# Minibinder substitutions at a bacterial antitoxin surface

A tryptophan, the bulkiest residue of the site, sits beside an arginine on one helix of the target, a bacterial antitoxin Xre/MbcA/ParS-like toxin-binding domain-containing protein. The binder is a 76-residue miniprotein. All structures and binding effects described here come from computation, and only experiments could confirm them.

Target sequence: MPVATEQKVRALADDLRSQRRLAELLGVNPAQVSRWLRGQGIDEVNAARVEVLELVMSQLLRLYPSDLALRWLEGVNPHLGDRRPVDLIRCGRAAEVLDAIAAERTAALV

Starting binder sequence: MILEEAEKYKKLLEEEFKKRNYPVTVTIEKISPGIYALAIKDIEDPDADEIFVTVGPKGLSDKAIDVVVKRYEELQ

Predicted complex (target, then binder):
């Protein structure tokens, strides 16, 4: 349990190239991310957010290399009403981001 | 068609940024088949974050130019 959560947090921080970006997406300060990486326990609410973000990243990385995925996450997206995917994730609307990823995946297959 | 939309918005962004004396380059990137993006980078500050905009089949919304300009101003 703690090992699995720690590894998810570490993989996300690596994918995002920044513990600070990960903290911002989760709505916590970077010190909290650092404590999780040192093996301190993660609460249920934040564990659920880590799971959702891991799903988003796994789906996005199937479409794009990590550098492009980061640019996509922080970019203006007209299909999301000119909002940034990171802002939707931060406010609890990751389902819309997953839908946008699925739509781009479908367009790319054509 | 999608490239044509990307070219159109590149020119519109270049015009709007020039009007405001915002020193940027706007580059078109193909990110997957049928999907293009615009990368806007500050010429005078190489450490500044880029602005990335995905251009899908419908192109950009009418408000997208304003959103991009405001994003640049926020990054200053």
């Amino acid at each position: 349990m703690p090992v699995a959560t720690e590894q998810k947090v570490r993989a996300l921080a690596d994918d995002l190239r920044s513990q600070r970006r990960l903290a911002e997406l989760l709505g916590v300060n970077p010190a909290q991310v650092s404590r999780w990486l040192r093996g301190q326990g993660i609460d249920e609410v934040n564990a659920a957010r880590v799971e959702v973000l891991e799903l988003v990243m796994s789906q996005l990385l199937r479409l794009y290399p990590s550098d492009l995925a980061l640019r996509w996450l922080e970019g203006v997206n007209p299909h999301l009403g000119d909002r940034r995917p990171v802002d939707l994730i931060r406010c609890g609307r990751a389902a819309e981001v997953l839908d946008a990823i699925a739509a781009e995946r479908t367009a790319a297959l054509v | 068609m999608i490239l044509e939309e990307a070219e159109k918005y590149k020119k519109l962004l270049e015009e709007e940024f020039k009007k405001r004396n915002y020193p940027v380059t706007v580059t078109i990137e193909k990110i997957s088949p049928g999907i293009y993006a615009l990368a806007i980078k500050d010429i005078e500050d190489p450490d500044a974050d880029e602005i990335f905009v995905t251009v899908g089949p419908k192109g950009l919304s009418d408000k997208a130019i304003d959103v991009v300009v405001k994003r640049y101003e926020e990054l200053q």

In the starting model, binder F52 on strand 3 lies against target L68, R71 and W72, and binder F52 and T54 form backbone hydrogen bonds with target V76. Binder E29 and E50 both form salt bridges with target R71. Binder I31 meets target Y64 and L68, I35 meets target E104 and A107, and helix 2 reaches target V76, D82 and R84.

All substitutions are in the binder. Each mutant is built on and compared with the template, the best design up to that point.

## Strand 3 and the loop before it

P33A/E50Q underperforms by a wide margin in silico. In the template, binder loop residue P33 only grazes target A107 and A108, while E50 pairs with target R71. The mutant has no reliable bound model. Glutamine keeps the size of glutamate without its charge, so a lost ion pair is a plausible cause, although the loss of a rigid proline may also contribute.

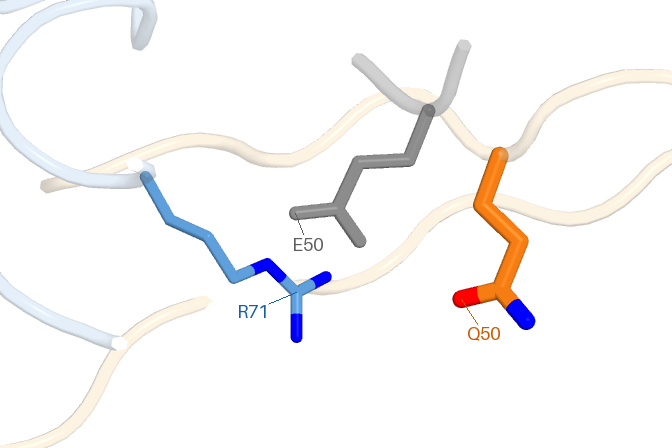
Binder E50Q beside target R71, with the old side chain in gray, the new one in orange and target residues in blue. Dashes in these pictures mark polar contacts in a single prediction; the text goes by what most predictions agree on, which may be fewer bonds.

For E50A/V53I, predicted binding is much weaker. Alanine cannot keep the salt bridge to target R71, and isoleucine enlarges a strand 3 side chain that rests on target V76. No dependable complex emerges, and either substitution could be responsible.

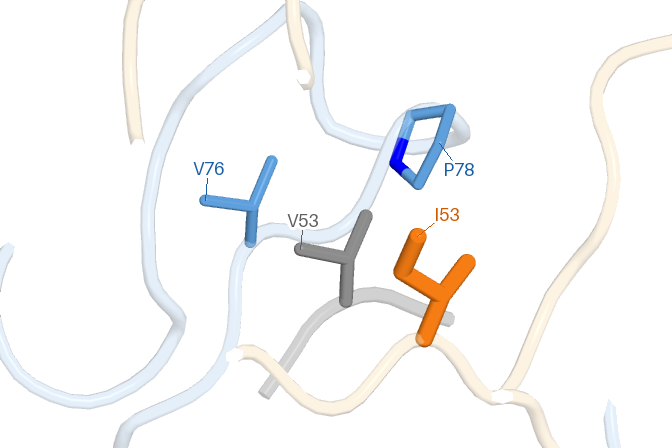
Binder V53I with target V76 and P78.

F52Y is strongly disfavored by the calculation. Binder F52 fits among target L68, R71 and W72, and adding a single hydroxyl leaves the binder without a credible placement. The likely inference is that this largely nonpolar site lacks either the room or a hydrogen-bonding partner for that group.

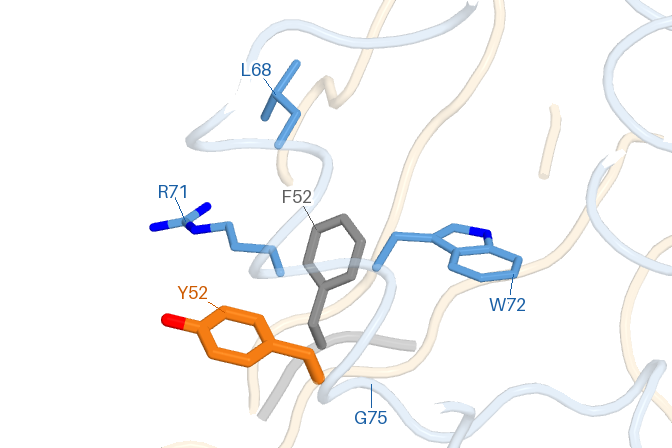
Binder F52Y among target L68, R71, W72 and G75.

## The strands and their surroundings

With E29I/I31L, predicted affinity rises. On binder strand 1, position 29 exchanges its salt bridge to target R71 for light contact with target L68 and R71, while L31 keeps the packing on target Y64 and L68. Binder F52 gains contact with target G75, and binder L60 leaves target P78. A more nonpolar strand may suit this face while E50 still balances the arginine, but the two effects cannot be separated. This mutant becomes the template.

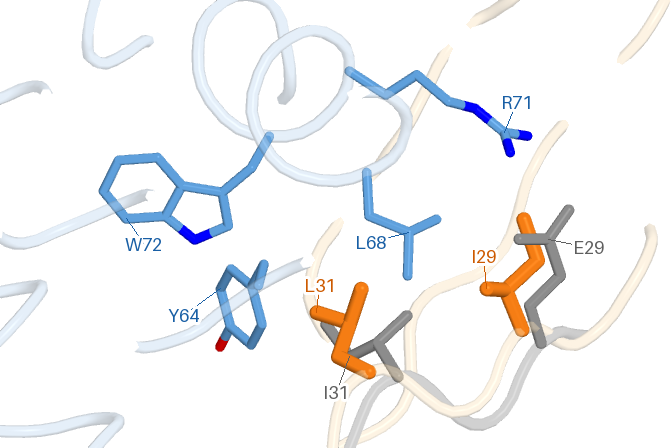
Binder E29I and I31L facing target Y64, L68, R71 and W72.

E50A/V68T sharply lowers predicted affinity. Binder V68, on helix 2, has no persistent contact with the target, whereas E50 now supplies the remaining salt bridge to target R71. The mutant cannot be placed with confidence. Loss of the acid is the more direct explanation, though threonine could also disturb the binder's helix.

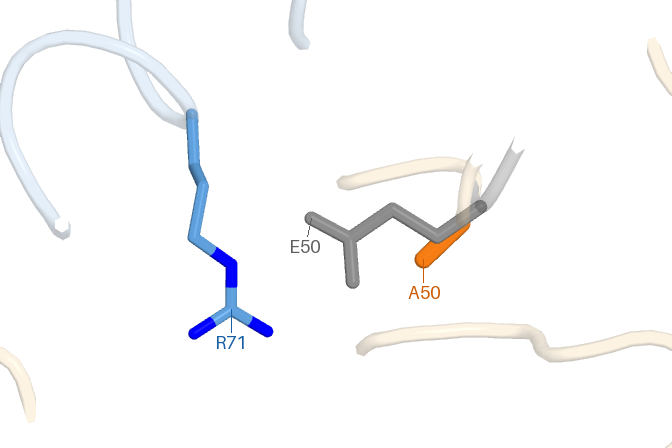
Binder E50A near target R71, with the mutant superimposed on the earlier design's pose.

T54L underperforms badly in silico. Leucine retains the strand 3 backbone hydrogen bond to target V76 and adds packing on target N77 and E104, and binder S61 gains a hydrogen bond to target D82. Meanwhile, binder I35 loses target A107 and binder R71 stops packing on target R84. These mixed changes do not readily explain so large a drop.

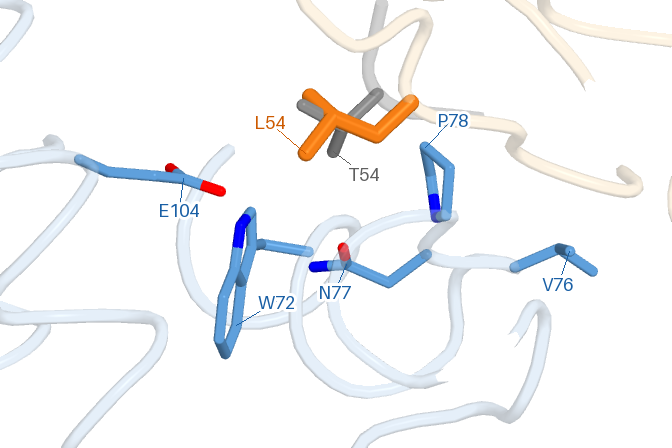
Binder T54L with target W72, V76, N77, P78 and E104.

Predicted binding of L31Y/A39G is far weaker than that of the template. Binder L31 packs on target Y64 and L68, and A39 on strand 2 lies at the fringe of target R71. No trustworthy bound arrangement remains. Tyrosine may crowd a position that accepts leucine and isoleucine, and glycine may loosen the sheet.

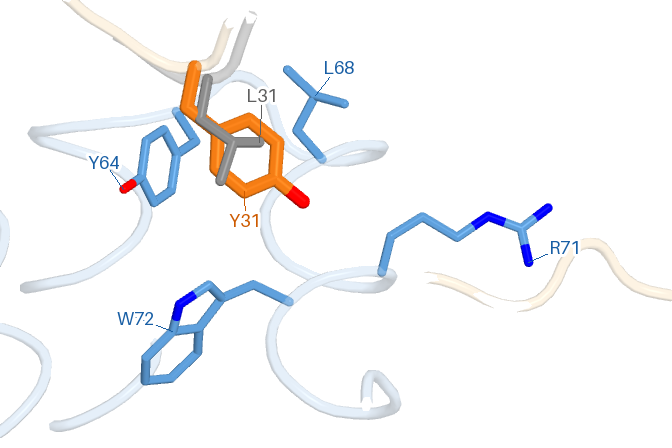
Binder L31Y with target Y64, L68, R71 and W72.

## Helix 2 and neighboring positions

A64S is favored by the calculation. Alanine on binder helix 2 makes only marginal contact with target D82, whereas serine forms a hydrogen bond to it. A small hydroxyl suits a nearby carboxylate because it supplies a donor with little added bulk, which probably explains the gain. S64 joins I29 and L31 in the template.

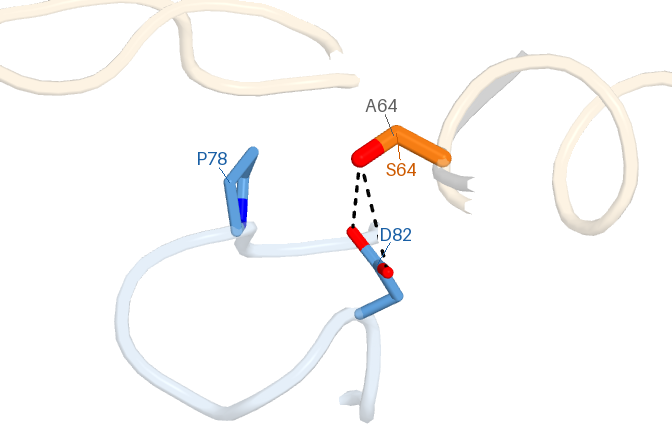
Binder A64S beside target P78 and D82.

Predicted affinity falls with G59P/R71K. Binder loop position 59 stays at the edge of target P78. Lysine at binder position 71 packs on target R84 but, like arginine, puts a positive charge next to it. Binder P57 gains contact with target E104, and binder L60 with target P78. The contacts leave the decline unexplained, although proline might strain a loop that previously held glycine.

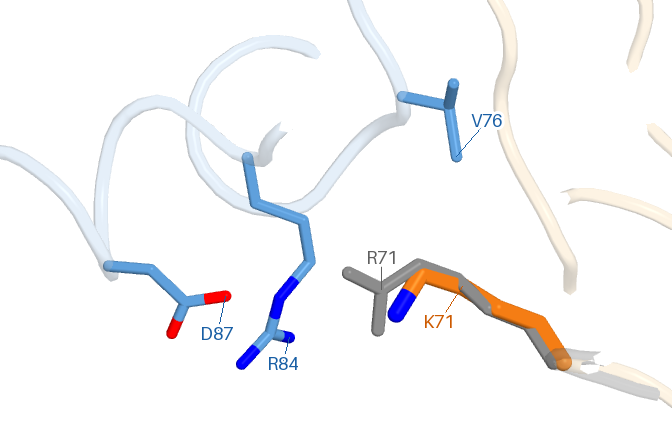
Binder R71K near target V76, R84 and D87.

A39Y/S64A is heavily disfavored by the calculation. Reverting binder position 64 removes the hydroxyl that bonds to target D82, and tyrosine adds a large ring where A39 only brushes target R71. The complex is no longer modelled reliably. Because the previous template binds in the model with A64, that collapse points to A39Y, perhaps through crowding.

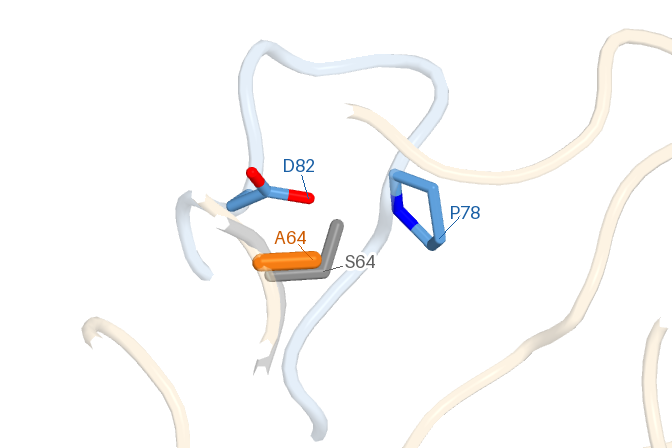
Binder S64A beside target P78 and D82.

## Strand 3 and the flanking loops

T54L, now made on the S64 template, leaves predicted binding about the same. Binder position 54 trades contact with target W72 for contact with target N77 and keeps its backbone hydrogen bond to target V76. The same substitution carries a large penalty on the A64 template, so its cost appears to depend on context. It helps in neither case, and T54 stays.

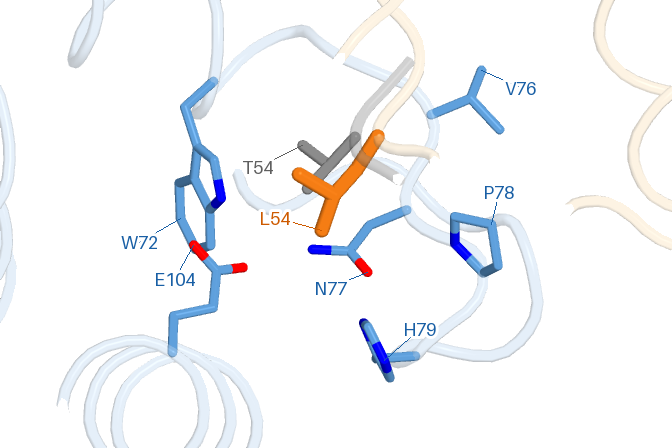
Binder T54L with target W72, V76, N77, P78, H79 and E104.

P57T/K58S performs on a par with the template in silico. In the loop after binder strand 3, P57 packs on target H79 and A107, while threonine only skims target H79 and A103. Serine at position 58 keeps the lysine's contact with target P78 but loses target H79. This peripheral packing seems to contribute little, and the template is unchanged.

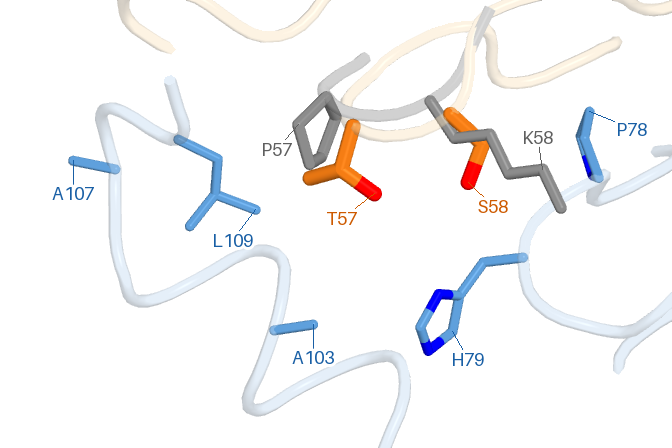
Binder P57T and K58S near target P78, H79, A103, A107 and L109.

S32D/E50I gives much weaker predicted binding. Binder position 32, on strand 1, moves from slight contact with target Y64 and A108 to slight contact with target L63. Isoleucine at position 50 loses the salt bridge to target R71 and finds no lasting replacement. The binder shifts, separating its F52 from target G75 and its V53 from target V76. This fits an anchoring role for E50, though the new aspartate may share the blame.

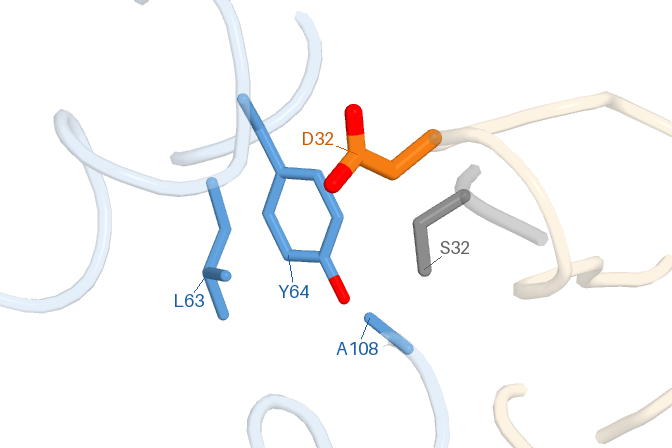
Binder S32D near target L63, Y64 and A108.

S32A/V53L underperforms in silico. Binder A32 packs on target Y64 more closely than serine does, and L53 reaches target P78 as well as V76. The added contact does not account for the result. One possibility, consistent with the V53I mutant, is that valine already fills the available space, but neither replacement is tested alone.

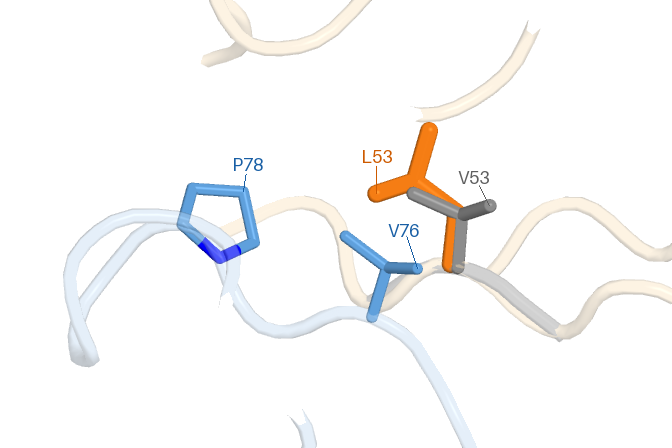
Binder V53L against target V76 and P78.

The T54I/P57E mutant has lower predicted affinity. Binder I54 keeps the contacts with target W72 and V76 and adds target G75 and N77, while E57 gives up the proline's packing on target H79 and A107. Binder I29 and L31 gain contact with target R71 and W72, respectively. However, binder F52 moves from target W72 and G75 toward E74, and binder E50 loses its salt bridge. Disturbance of these central contacts probably outweighs the new packing.

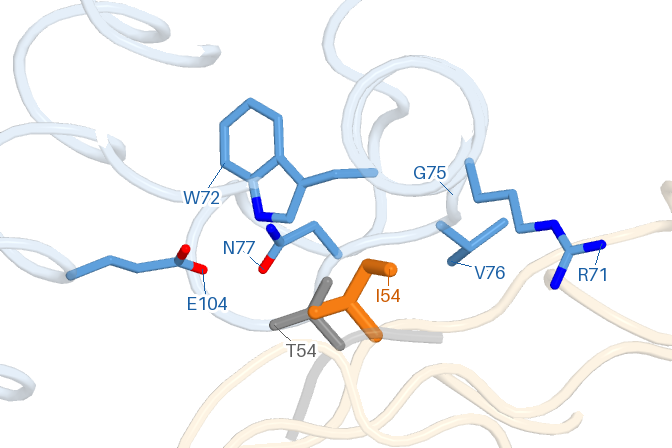
Binder T54I among target R71, W72, G75, V76, N77 and E104.

## The margins of the interface

K58G/R71Y is disfavored by the calculation. Glycine removes the binder loop's side-chain packing on target P78 and H79. Tyrosine on binder helix 2 removes the positive charge next to target R84 and packs on target V76 and R84. Any relief from repulsion is apparently insufficient, perhaps because glycine makes the loop too flexible or the ring fits poorly.

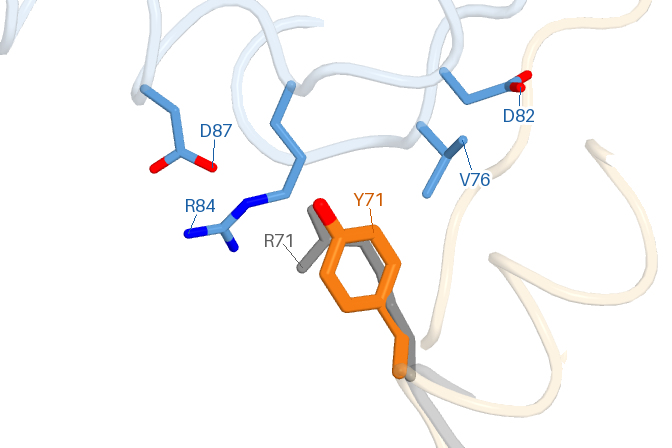
Binder R71Y near target V76, D82, R84 and D87.

With E50R/K58L, predicted affinity falls steeply. Binder position 50 now presents a positive charge where glutamate paired with target R71, and leucine replaces the lysine lying on target P78 and H79. No convincing complex is obtained. Since the serine mutant tolerates loss of K58, charge reversal at position 50 is the likelier cause.

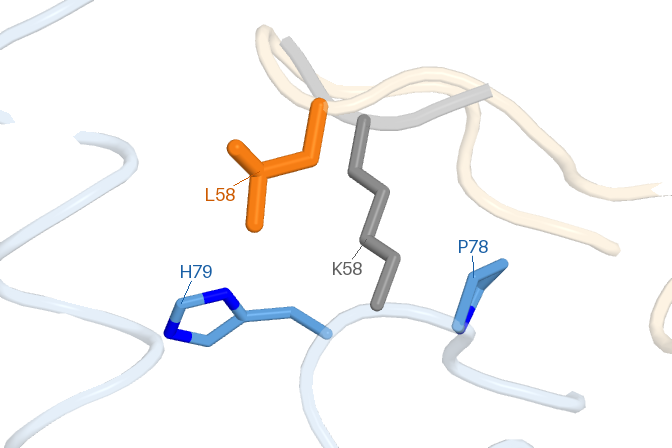
Binder K58L beside target P78 and H79.

I35R/G56P outperforms the template in silico. On binder strand 2, I35 simply packs on target E104, whereas arginine forms a salt bridge with it and lies along target A107 and A108. Binder G56 has only faint contact with target H79 and E104, while proline packs on target P78. Binder P33 also gains packing and a backbone hydrogen bond with target L109, and binder I29 settles on target R71. Charge pairing and a stiffer loop may both help, and both substitutions are carried forward.

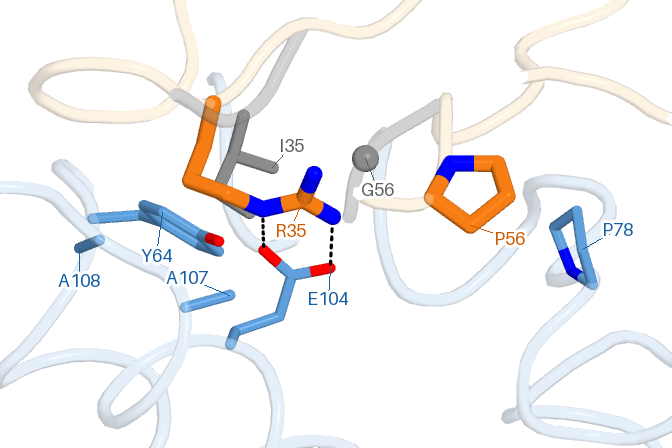
Binder I35R and G56P with target Y64, P78, E104, A107 and A108.

For P56Q/V67Q, predicted binding is far weaker. Binder Q56 still reaches target P78 and adds H79, but Q67 on helix 2 keeps only target D82, losing the valine's contact with target V76. Binder P33 detaches from target L109, and binder F52 from target L68. Replacing compact nonpolar residues with flexible polar ones appears to loosen the interface at several points.

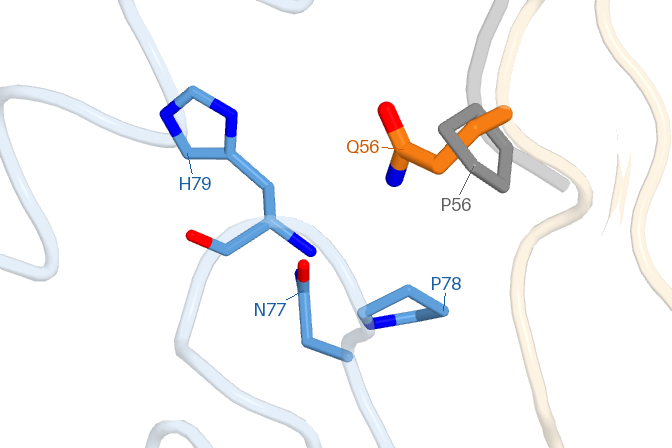
Binder P56Q near target N77, P78 and H79.

## The complete interface

The best design carries E29I/I31L/I35R/G56P/A64S. It far outperforms the starting binder in silico, and its interface is modelled with confidence.

Final binder sequence: MILEEAEKYKKLLEEEFKKRNYPVTVTIIKLSPGRYALAIKDIEDPDADEIFVTVPPKGLSDKSIDVVVKRYEELQ

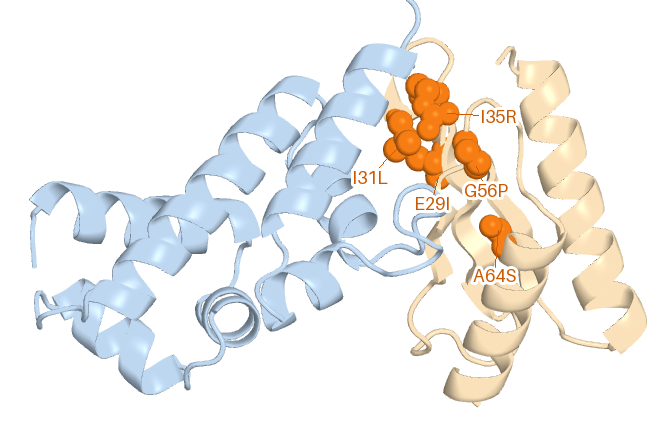
The whole final complex, with the target in pale blue, the binder in pale orange and side chains that differ from the start as orange spheres.

The predictions favor a binder strand that pairs with the backbone of target V76 through positions 52 and 54, with phenylalanine at 52 seated among target L68, R71, W72 and G75. Around this center they favor aliphatic residues: binder I29 on target R71, L31 on target Y64 and L68, and V53 and V67 on target V76. Binder prolines at 56 and 33 cover target P78 and L109.

The favored polar residues match the target's charges. Binder E50 pairs with target R71, and binder R35 with target E104. Target D82 takes a hydrogen bond from binder S64 and a salt bridge from binder K63.

The calculations argue most consistently against removing the acid at binder position 50, although every such mutant carries a second substitution. They also disfavor tyrosine at 52 or 39, and give no support to larger side chains at 53 or 54. Mutants with tyrosine at 31 or glutamines at 56 and 67 fare poorly as well, while positions 57 and 58 accept small polar residues. Overall, the predictions favor preserving the fit around target R71, W72 and V76 while adding complementary partners at its edges.